# Fitting a minibinder to a PadR-family protein

How does a small helical protein grip a surface that is part oily, part polar and part charged? The site here, on a transcription regulator PadR N-terminal domain-containing protein, sets tyrosines, a methionine and a proline beside an arginine-bearing loop. A binder has to cover the nonpolar parts while compensating any polar group it takes away from water.

The target sequence: MMADDHLEKELPLTETHFLVMLTMVQPNHGYNVMQEVEAMTQGRIVFGPGTLYGAINNLSKKGWIEMVEQDSFNRRKIYQTTPIGRKLLDLELDRMSRLIAASQNYLEKGE

The starting design, a 91-residue minibinder: SKPLTAAERAELRAGLMAIIREAIGQHTERESIRLRRILRIFEGDPAEEFSDEALLDLGEPAIDVAKRLRNTRAVQRLEDLLDRHLGPPSQ

The predicted pose of the binder on its target:
């Protein structure tokens, strides 16, 4: 498997890619991801269909999510974030946590 | 299965919207709310082109509700269109 150093070259993830991968850690489909992201962000982020389904296609081609089921009655594709995609989520979260920690001293807001 | 052309995707989008509009007037409040939300997505940007996957994923709740509400004509037409262009579902 690729070492973490090779995966770090893929960072930062776009906000769209991060949110789609995050909501697909459990098996999920595009319409539900759209609704979960809207709820999670309290309405600040509402994916349009083009953005969402384009991101799903991109992430699938990269091997960061994969189709794990197609519903036989409804033809809906179910995706899940792959082990590589999960590693990328962990690395991106670490990157963001370090930026948060670094910013606190710089902004002098710890009053 | 074969990718849909732009004309075929427009036909499929219009067919899904027609099924949704017909279904809203015949259903429970909860199901009507669900269908109205999907309809708003399809109506959102007239210039937006929906991919095959977007149409199938967004259209699925309309098909499911229509089947439960015995709208067999609309469901048959939609399934015929999907079978001709995308192939039948697995199993």
């Amino acid at each position: 498997m690729m070492a973490d150093d090779h995966l770090e070259k893929e960072l930062p993830l776009t906000e769209t890619h991060f949110l789609v991968m995050l909501t697909m850690v459990q098996p999920n489909h595009g319409y539900n991801v759209m609704q979960e992201v809207e709820a999670m962000t309290q309405g600040r982020i509402v994916f349009g269909p083009g953005t969402l389904y384009g991101a799903i296609n991109n992430l699938s081609k990269k091997g960061w999510i994969e189709m794990v089921e197609q519903d036989s009655f409804n033809r809906r594709k179910i995706y899940q974030t792959t082990p590589i995609g999960r590693k990328l989520l962990d690395l991106e979260l670490d990157r963001m946590s370090r930026l948060i920690a670094a910013s606190q001293n710089y902004l002098e807001k710890g009053e | 299965s074969k990718p849909l052309t732009a004309a075929e995707r427009a036909e499929l989008r219009a067919g899904l919207m027609a099924i949704i509009r017909e279904a809203i007037g015949q259903h429970t409040e909860r199901e009507s709310i669900r269908l109205r939300r999907i309809l708003r997505i399809f109506e959102g940007d007239p210039a937006e082109e929906f991919s095959d996957e977007a149409l199938l994923d967004l259209g699925e709740p309309a098909i499911d509700v229509a089947k439960r509400l015995r709208n067999t004509r609309a469901v048959q037409r939609l399934e015929d269109l999907l079978d001709r262009h995308l192939g039948p579902p697995s199993q």

Each design makes one or two swaps in the working design, meaning the best so far, and is compared with it. All structures and binding effects here are computed, and would need experiments to confirm them.

## 1. L56F

L56, on the binder's third helix, rests against the target's R75. What happens to binding when it becomes phenylalanine?

Binding is predicted to be impaired, and the swap is dropped. No reliable bound arrangement emerges, so there are no new contacts to explain the loss.

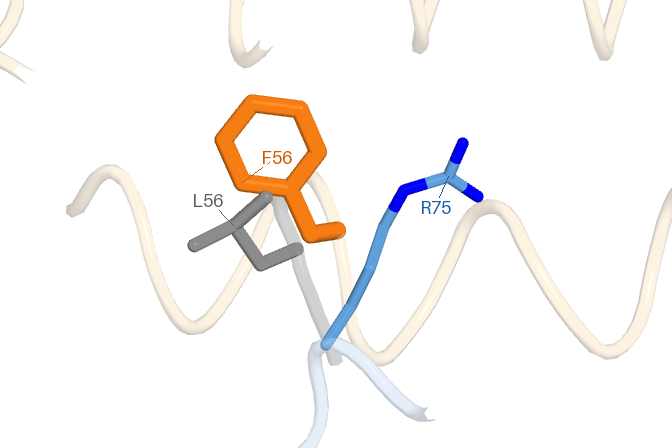
L56F beside the target's R75, with the old side chain in gray, the new one in orange and the target in blue. In every panel, a dashed line is a polar contact in that particular model; the text follows the consensus of the predictions, so the two can differ.

## 2. D57F

Next along the helix, D57 hydrogen-bonds to the target's H29 and Y53 and the backbone of G30 and Y31, and forms a salt bridge with R76. Does D57F make a better binder?

No, a far worse one is predicted, with no dependable placement on the target. Phenylalanine has neither the charge nor the hydrogen-bonding oxygens of aspartate, so it probably leaves this polar cluster unsatisfied.

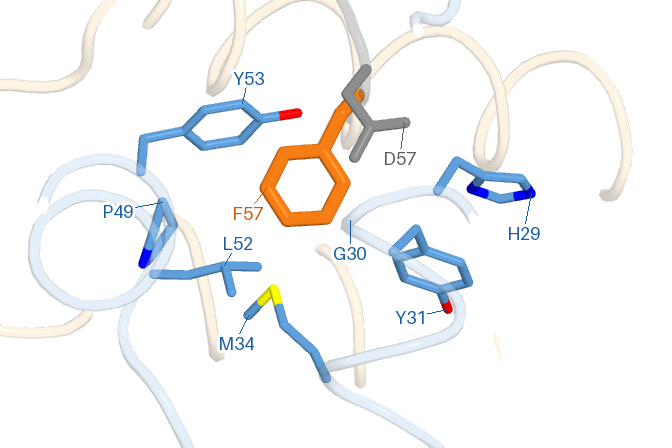
D57F among the target's H29, G30, Y31 and Y53.

## 3. I41M and L56Q

I41, on the binder's second helix, touches the target's M34 and P49, while L56 meets its R75. How do methionine and glutamine in their places affect complex formation?

It is predicted to be about the same, so neither is kept. M41 lies against the target's Y31 and M34. Q56 still touches R75 and adds a hydrogen bond to its backbone, a reminder that a new bond need not bring a net gain.

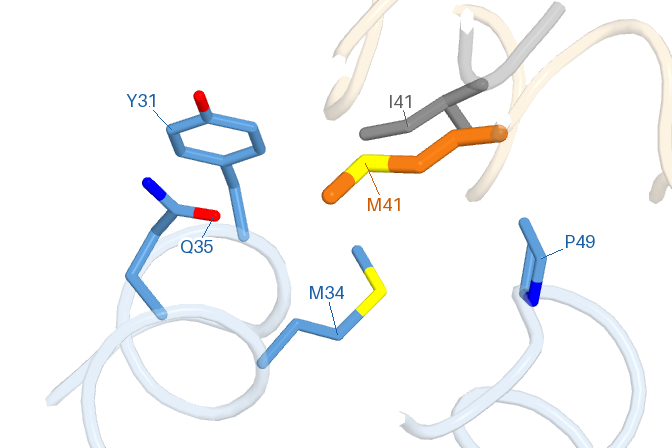
I41M with the target's Y31, M34, Q35 and P49.

## 4. E53D and P61D

On the third helix, E53 leans on the target's Y53 and Y79 and hydrogen-bonds to the latter, while P61 touches the target's R76. How does binding fare with aspartate at both positions?

Modelled binding is weaker, and the geometry is uncertain. The shorter D53 may fall short of Y79, though the effects of the two swaps cannot be separated here.

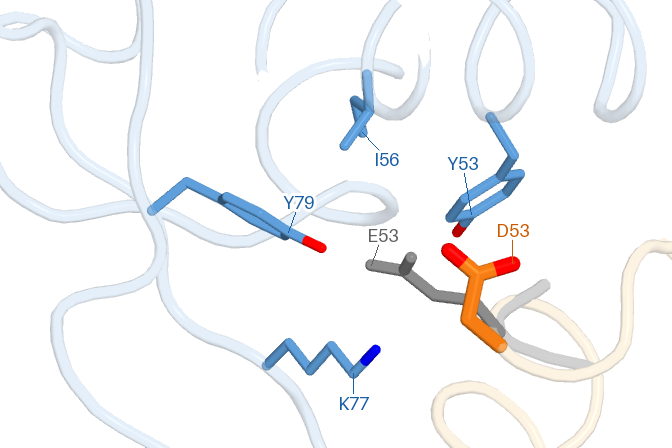
E53D, laid onto the earlier design's pose, with the target's Y53, I56, K77 and Y79.

## 5. E53K

This swap reverses the charge of the binder's E53, which sits against the target's Y53 and Y79. Is the result a better binder?

No, it is predicted to be worse, and its position on the target is unresolved. Lysine cannot accept a hydrogen bond from Y79, and it may also be repelled by the target's nearby K77.

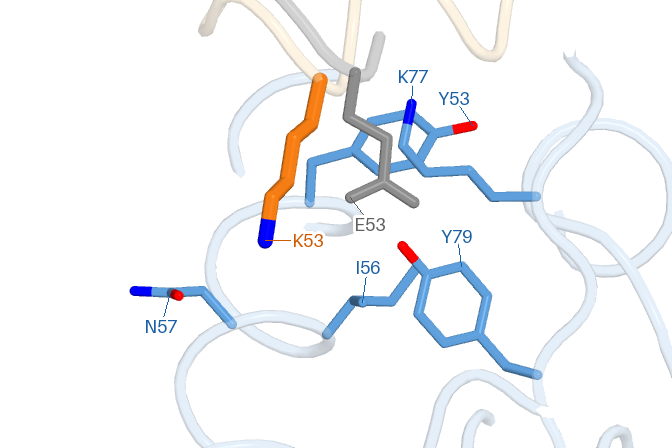
E53K near the target's Y53, K77 and Y79.

## 6. D57N and L82S

D57 sits in its hydrogen-bond network and pairs with the target's R76. L82, on the binder's fourth helix, touches the target's R75. What do asparagine at 57 and serine at 82 do to complex formation?

It is predicted to be strongly disfavored, with no trustworthy bound structure. Asparagine keeps aspartate's shape but loses the charge and trades an acceptor for a donor. That could upset the network, although losing the leucine may also matter.

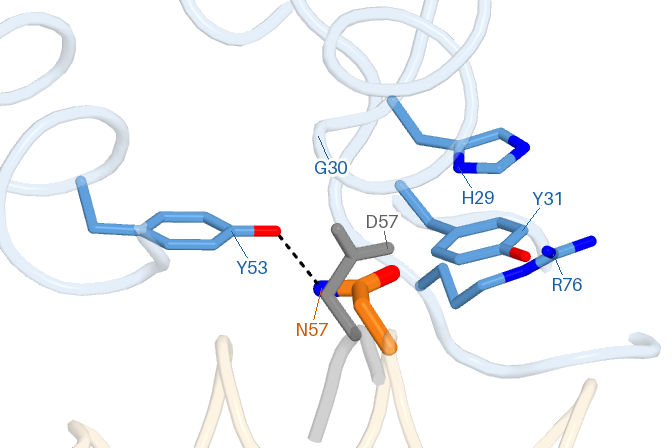
D57N with the target's H29, G30, Y31, Y53 and R76.

## 7. E60Q and P61K

The binder's E60 lies along the target's N74 and R76, and P61 also meets R76. How does binding respond to glutamine at 60 and lysine at 61?

It is expected to suffer, and no clear docking emerges. Together the swaps remove a negative charge and add a positive one, which plausibly makes a poorer match for the target's arginines.

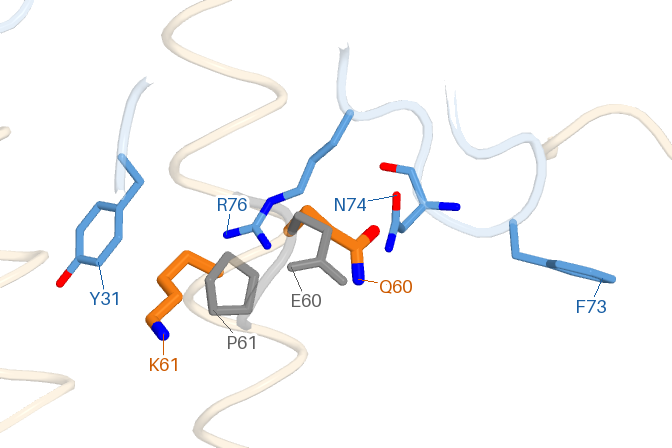
E60Q and P61K near the target's Y31, F73, N74 and R76.

## 8. E53L and E60R

Here leucine replaces the glutamate that bonds to the target's Y79, and arginine replaces the one beside its N74 and R76. Does this pair improve the binder?

No, the prediction is far worse, with contacts too uncertain to read. A lost hydrogen bond at 53 and charge repulsion at 60 could both contribute. The starting sequence remains the working design.

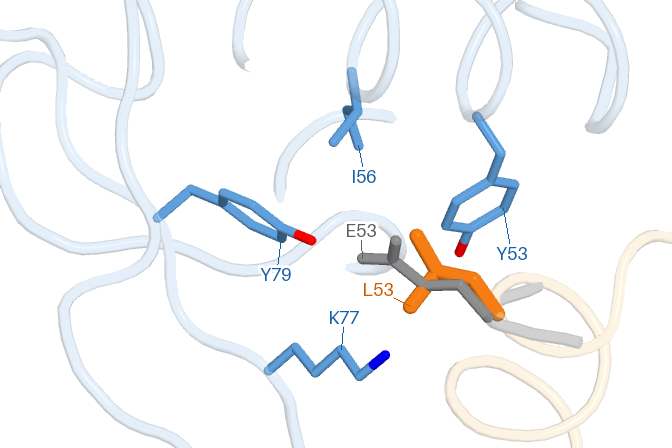
E53L beside the target's Y53, I56, K77 and Y79.

## 9. D45A

D45 sits in the loop between the binder's second and third helices and makes no lasting contact with the target. What does alanine there mean for complex formation?

It is predicted to be favored, and D45A joins the working design. A45 rests on the target's P49, whose nonpolar ring probably suits a methyl group better than a carboxylate. Other contacts shift too: the binder's E48 lets go, its E49 meets the target's G50, and its D64 forms a salt bridge with the target's R76.

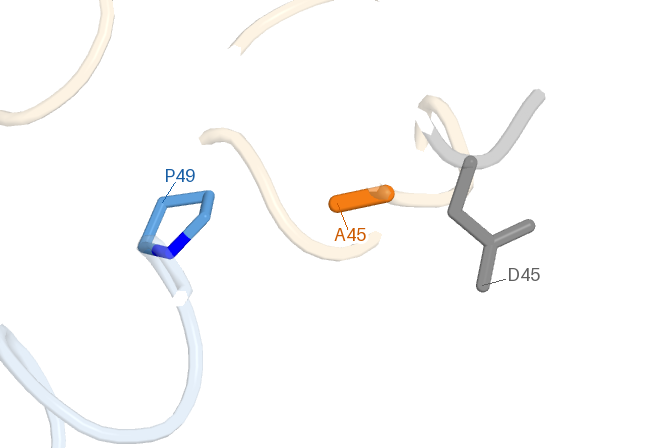
D45A next to the target's P49.

## 10. D57F and L82K

D57 now hydrogen-bonds to the target's Y53 and the backbone of G30, while L82 only grazes the target's R75. What is the effect on binding of phenylalanine at 57 and lysine at 82?

Predicted binding falls sharply, with no convincing fit. D57F did similar harm alone in design 2, so it may be explanation enough, and the effect of L82K is unknown.

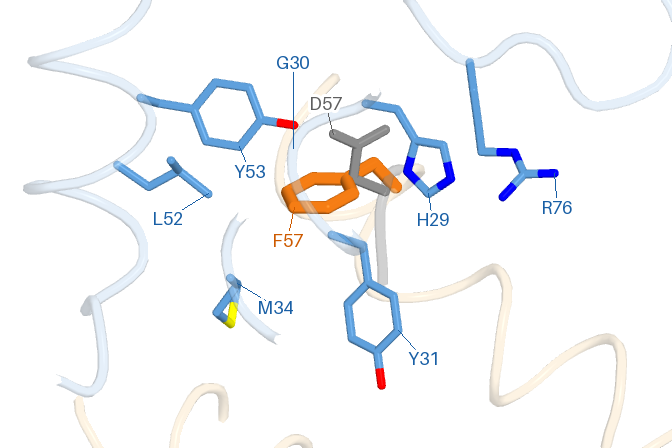
D57F amid the target's H29, G30, Y31, Y53 and R76.

## 11. I38M and F50L

I38, on the second helix, contacts the target's Y31, and the binder's loop residue F50 contacts the target's P49. Do methionine at 38 and leucine at 50 make a better binder?

No, the computed result is a much worse one. Both new side chains keep the same partners, while the contact from E49 and the salt bridge from D64 disappear, and I41 and D57 gain contacts. This hardly explains so large a drop. Exact nonpolar shape may matter at one or both positions.

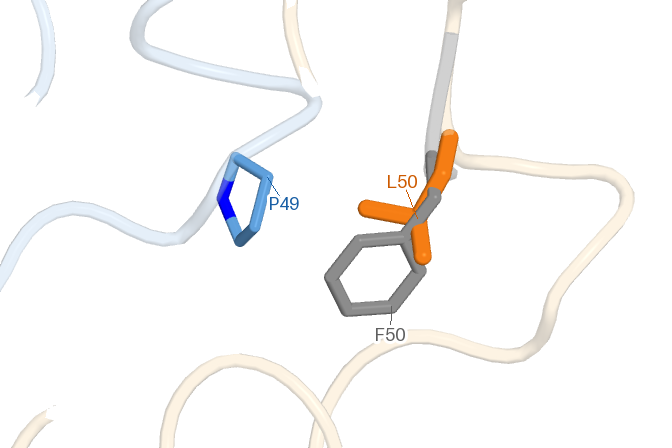
F50L beside the target's P49.

## 12. P89V

In the binder's tail, P89 lies against the target's F73 and R75. How does valine there affect complex formation?

It is predicted to be essentially unaffected, so proline stays. V89 touches the target's N74 and R75, suggesting that another compact nonpolar side chain can do a similar job.

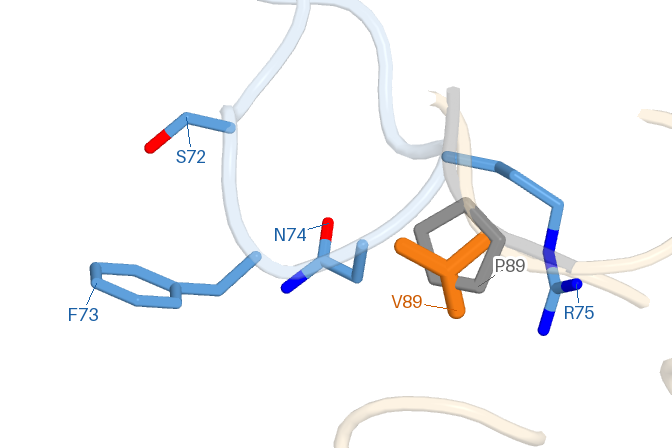
P89V along the target's S72, F73, N74 and R75.

## 13. I41V and L56A

I41 now touches the target's Y31 and M34, and L56 touches its R75 and R76. What becomes of binding when they shrink to valine and alanine?

Predicted binding improves, and both swaps are carried forward. V41 stays on M34, while A56 only brushes the arginines. The binder's E60 gains a hydrogen bond to the backbone of the target's R75, and L86 also reaches that arginine. The trimming may let neighboring residues settle better, but neither swap can be credited alone.

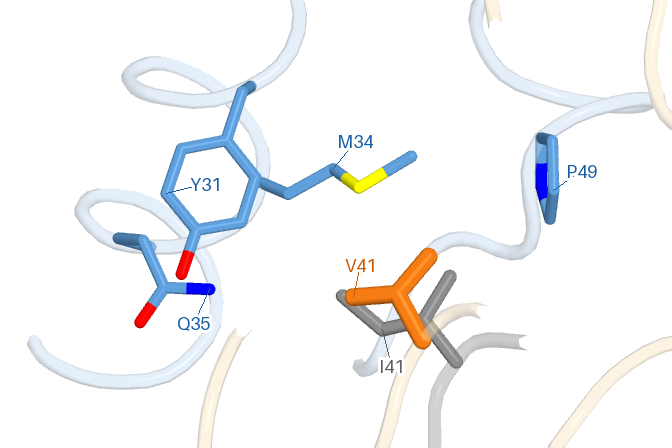
I41V with the target's Y31, M34, Q35 and P49.

## 14. D57F

In this working design, D57's steady contacts have narrowed to the target's Y53, to which it still hydrogen-bonds. Does phenylalanine make a better binder in this setting?

No, a far worse one is again predicted, with no settled binding mode. The aspartate seems to matter even when a particular model shows it doing little.

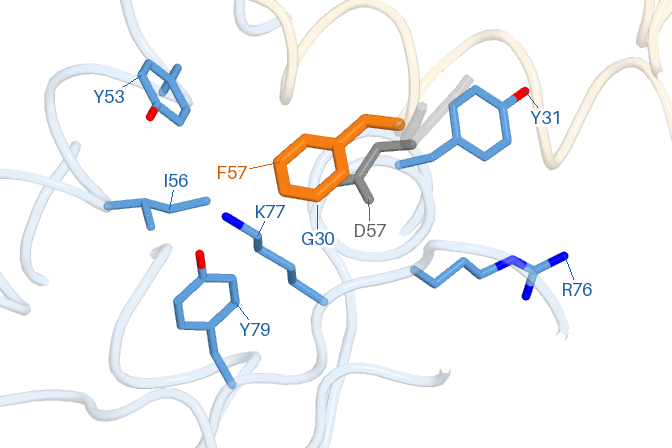
D57F near the target's G30, Y31, Y53 and R76.

## 15. E79K

E79, on the binder's fourth helix, makes only glancing contact with the target's R75. What does reversing its charge do to complex formation?

Little change is predicted, and the swap is set aside. K79 has no steady partner on the target, so this position is probably too peripheral for its charge to count.

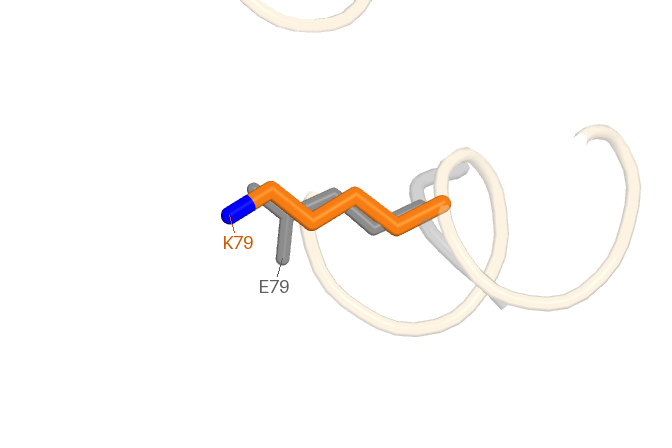
E79K, with no target residue close enough to be drawn.

## 16. A56Y and P61D

A56 skims the target's R75 and R76, and P61 rests on its Y31 and R76. How does binding change with tyrosine at 56 and aspartate at 61?

Modelled binding is about the same, and the working design stands. Y56 scarcely reaches R75, while D61 keeps the Y31 contact, hydrogen-bonds to the target's H29 and forms a salt bridge with R76. The cost of stripping water from the aspartate, or of accommodating the tyrosine, may cancel those gains.

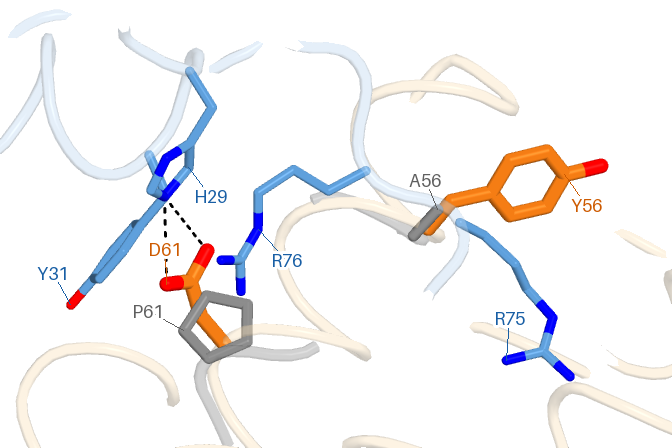
P61D and A56Y with the target's H29, Y31, R75 and R76.

## 17. Q91W

Q91, at the binder's C-terminus, has no regular contact with the target. Does tryptophan there make a better binder?

No, it is predicted to be no different, and is not kept. W91 does reach the target's F73, but pinning down a mobile chain end may cost as much as the aromatic contact returns.

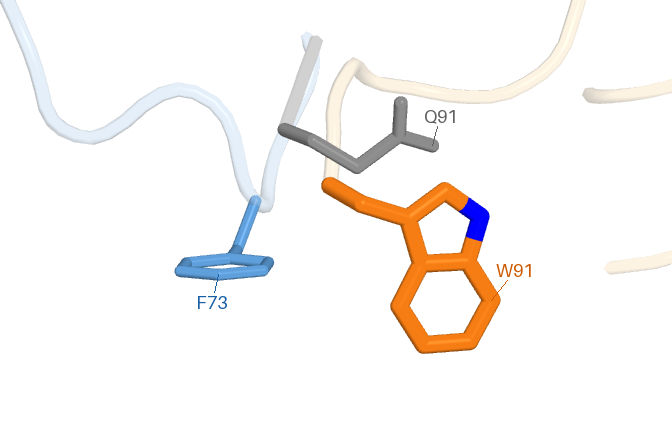
Q91W beside the target's F73.

## 18. P88E

The tail residue P88 lightly touches the target's R75. How does glutamate there influence complex formation?

It is expected to be unaffected, so proline remains. E88 is just as loosely engaged with R75 and forms no salt bridge, perhaps because it stays mostly in water.

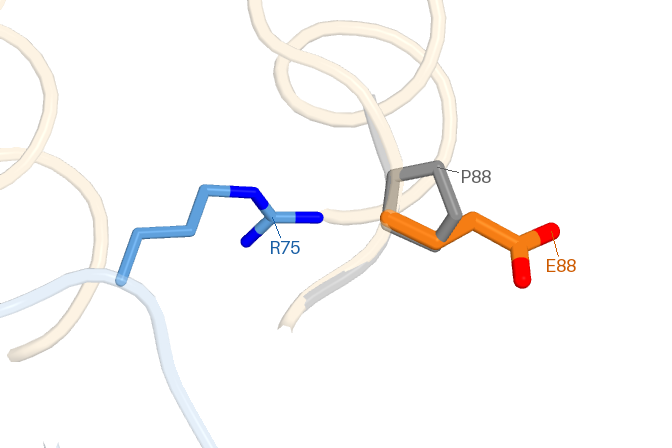
P88E near the target's R75.

## 19. P61S

P61 sits within the binder's third helix, against the target's Y31 and R76. What happens to binding when it becomes serine?

Predicted binding improves greatly, and the swap is kept. S61 still touches Y31 and now hydrogen-bonds to R76, while the binder's D57 regains its bond to the target's H29 and contacts Y31. Removing proline may relax the helix, but lysine and aspartate did not bring gains in their paired swaps, so serine's small, neutral hydroxyl side chain may be what suits this spot.

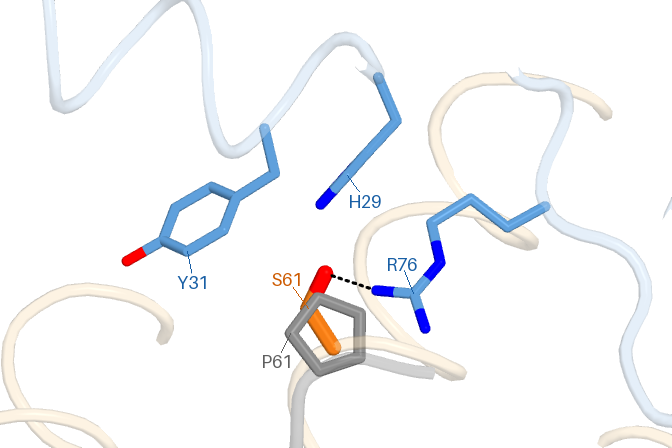
P61S with the target's H29, Y31 and R76.

## What this target wants from a binder

Design 19 is the best overall. It carries I41V, D45A, L56A and P61S, has a confidently modelled interface, and is predicted to bind far better than the start.

Its sequence: SKPLTAAERAELRAGLMAIIREAIGQHTERESIRLRRILRVFEGAPAEEFSDEALADLGESAIDVAKRLRNTRAVQRLEDLLDRHLGPPSQ

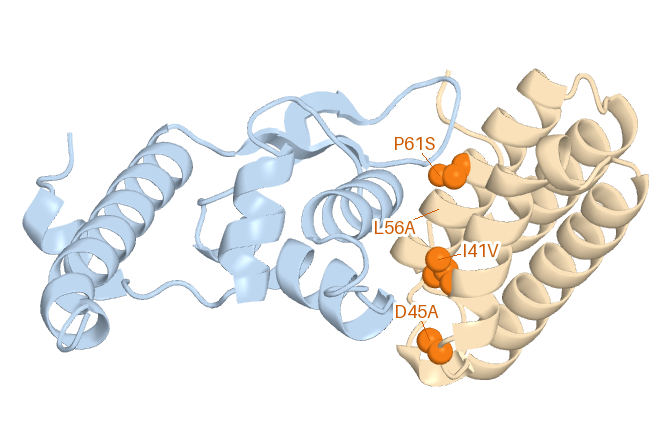
The whole final complex, with the target in pale blue, the binder in pale orange and the side chains that differ from the start as orange spheres.

The predictions favor an acidic third helix at the heart of the interface. Position 57 calls for aspartate, which bonds to the target's H29, Y53 and the backbone of G30 and Y31. Glutamate at 53 reaches the target's K77 and Y79. The binder's E60 and D64, helped by D83 on the fourth helix, pair with the target's R75 and R76, and serine at 61 adds a hydrogen bond to R76.

Around that polar center, the predictions favor closely fitted nonpolar side chains. The binder's I38, V41, A45, F50 and L58 cover the target's Y31, M34 and P49, while its L82, L86 and P89 flank the target's R75. Alanine at 56 is favored together with valine at 41.

They argue against replacing D57 or E53, making positions 60 and 61 more positive, putting phenylalanine at 56, or combining I38M with F50L. The swaps tried at binder positions 79, 88, 89 and 91 leave predicted binding much as it was.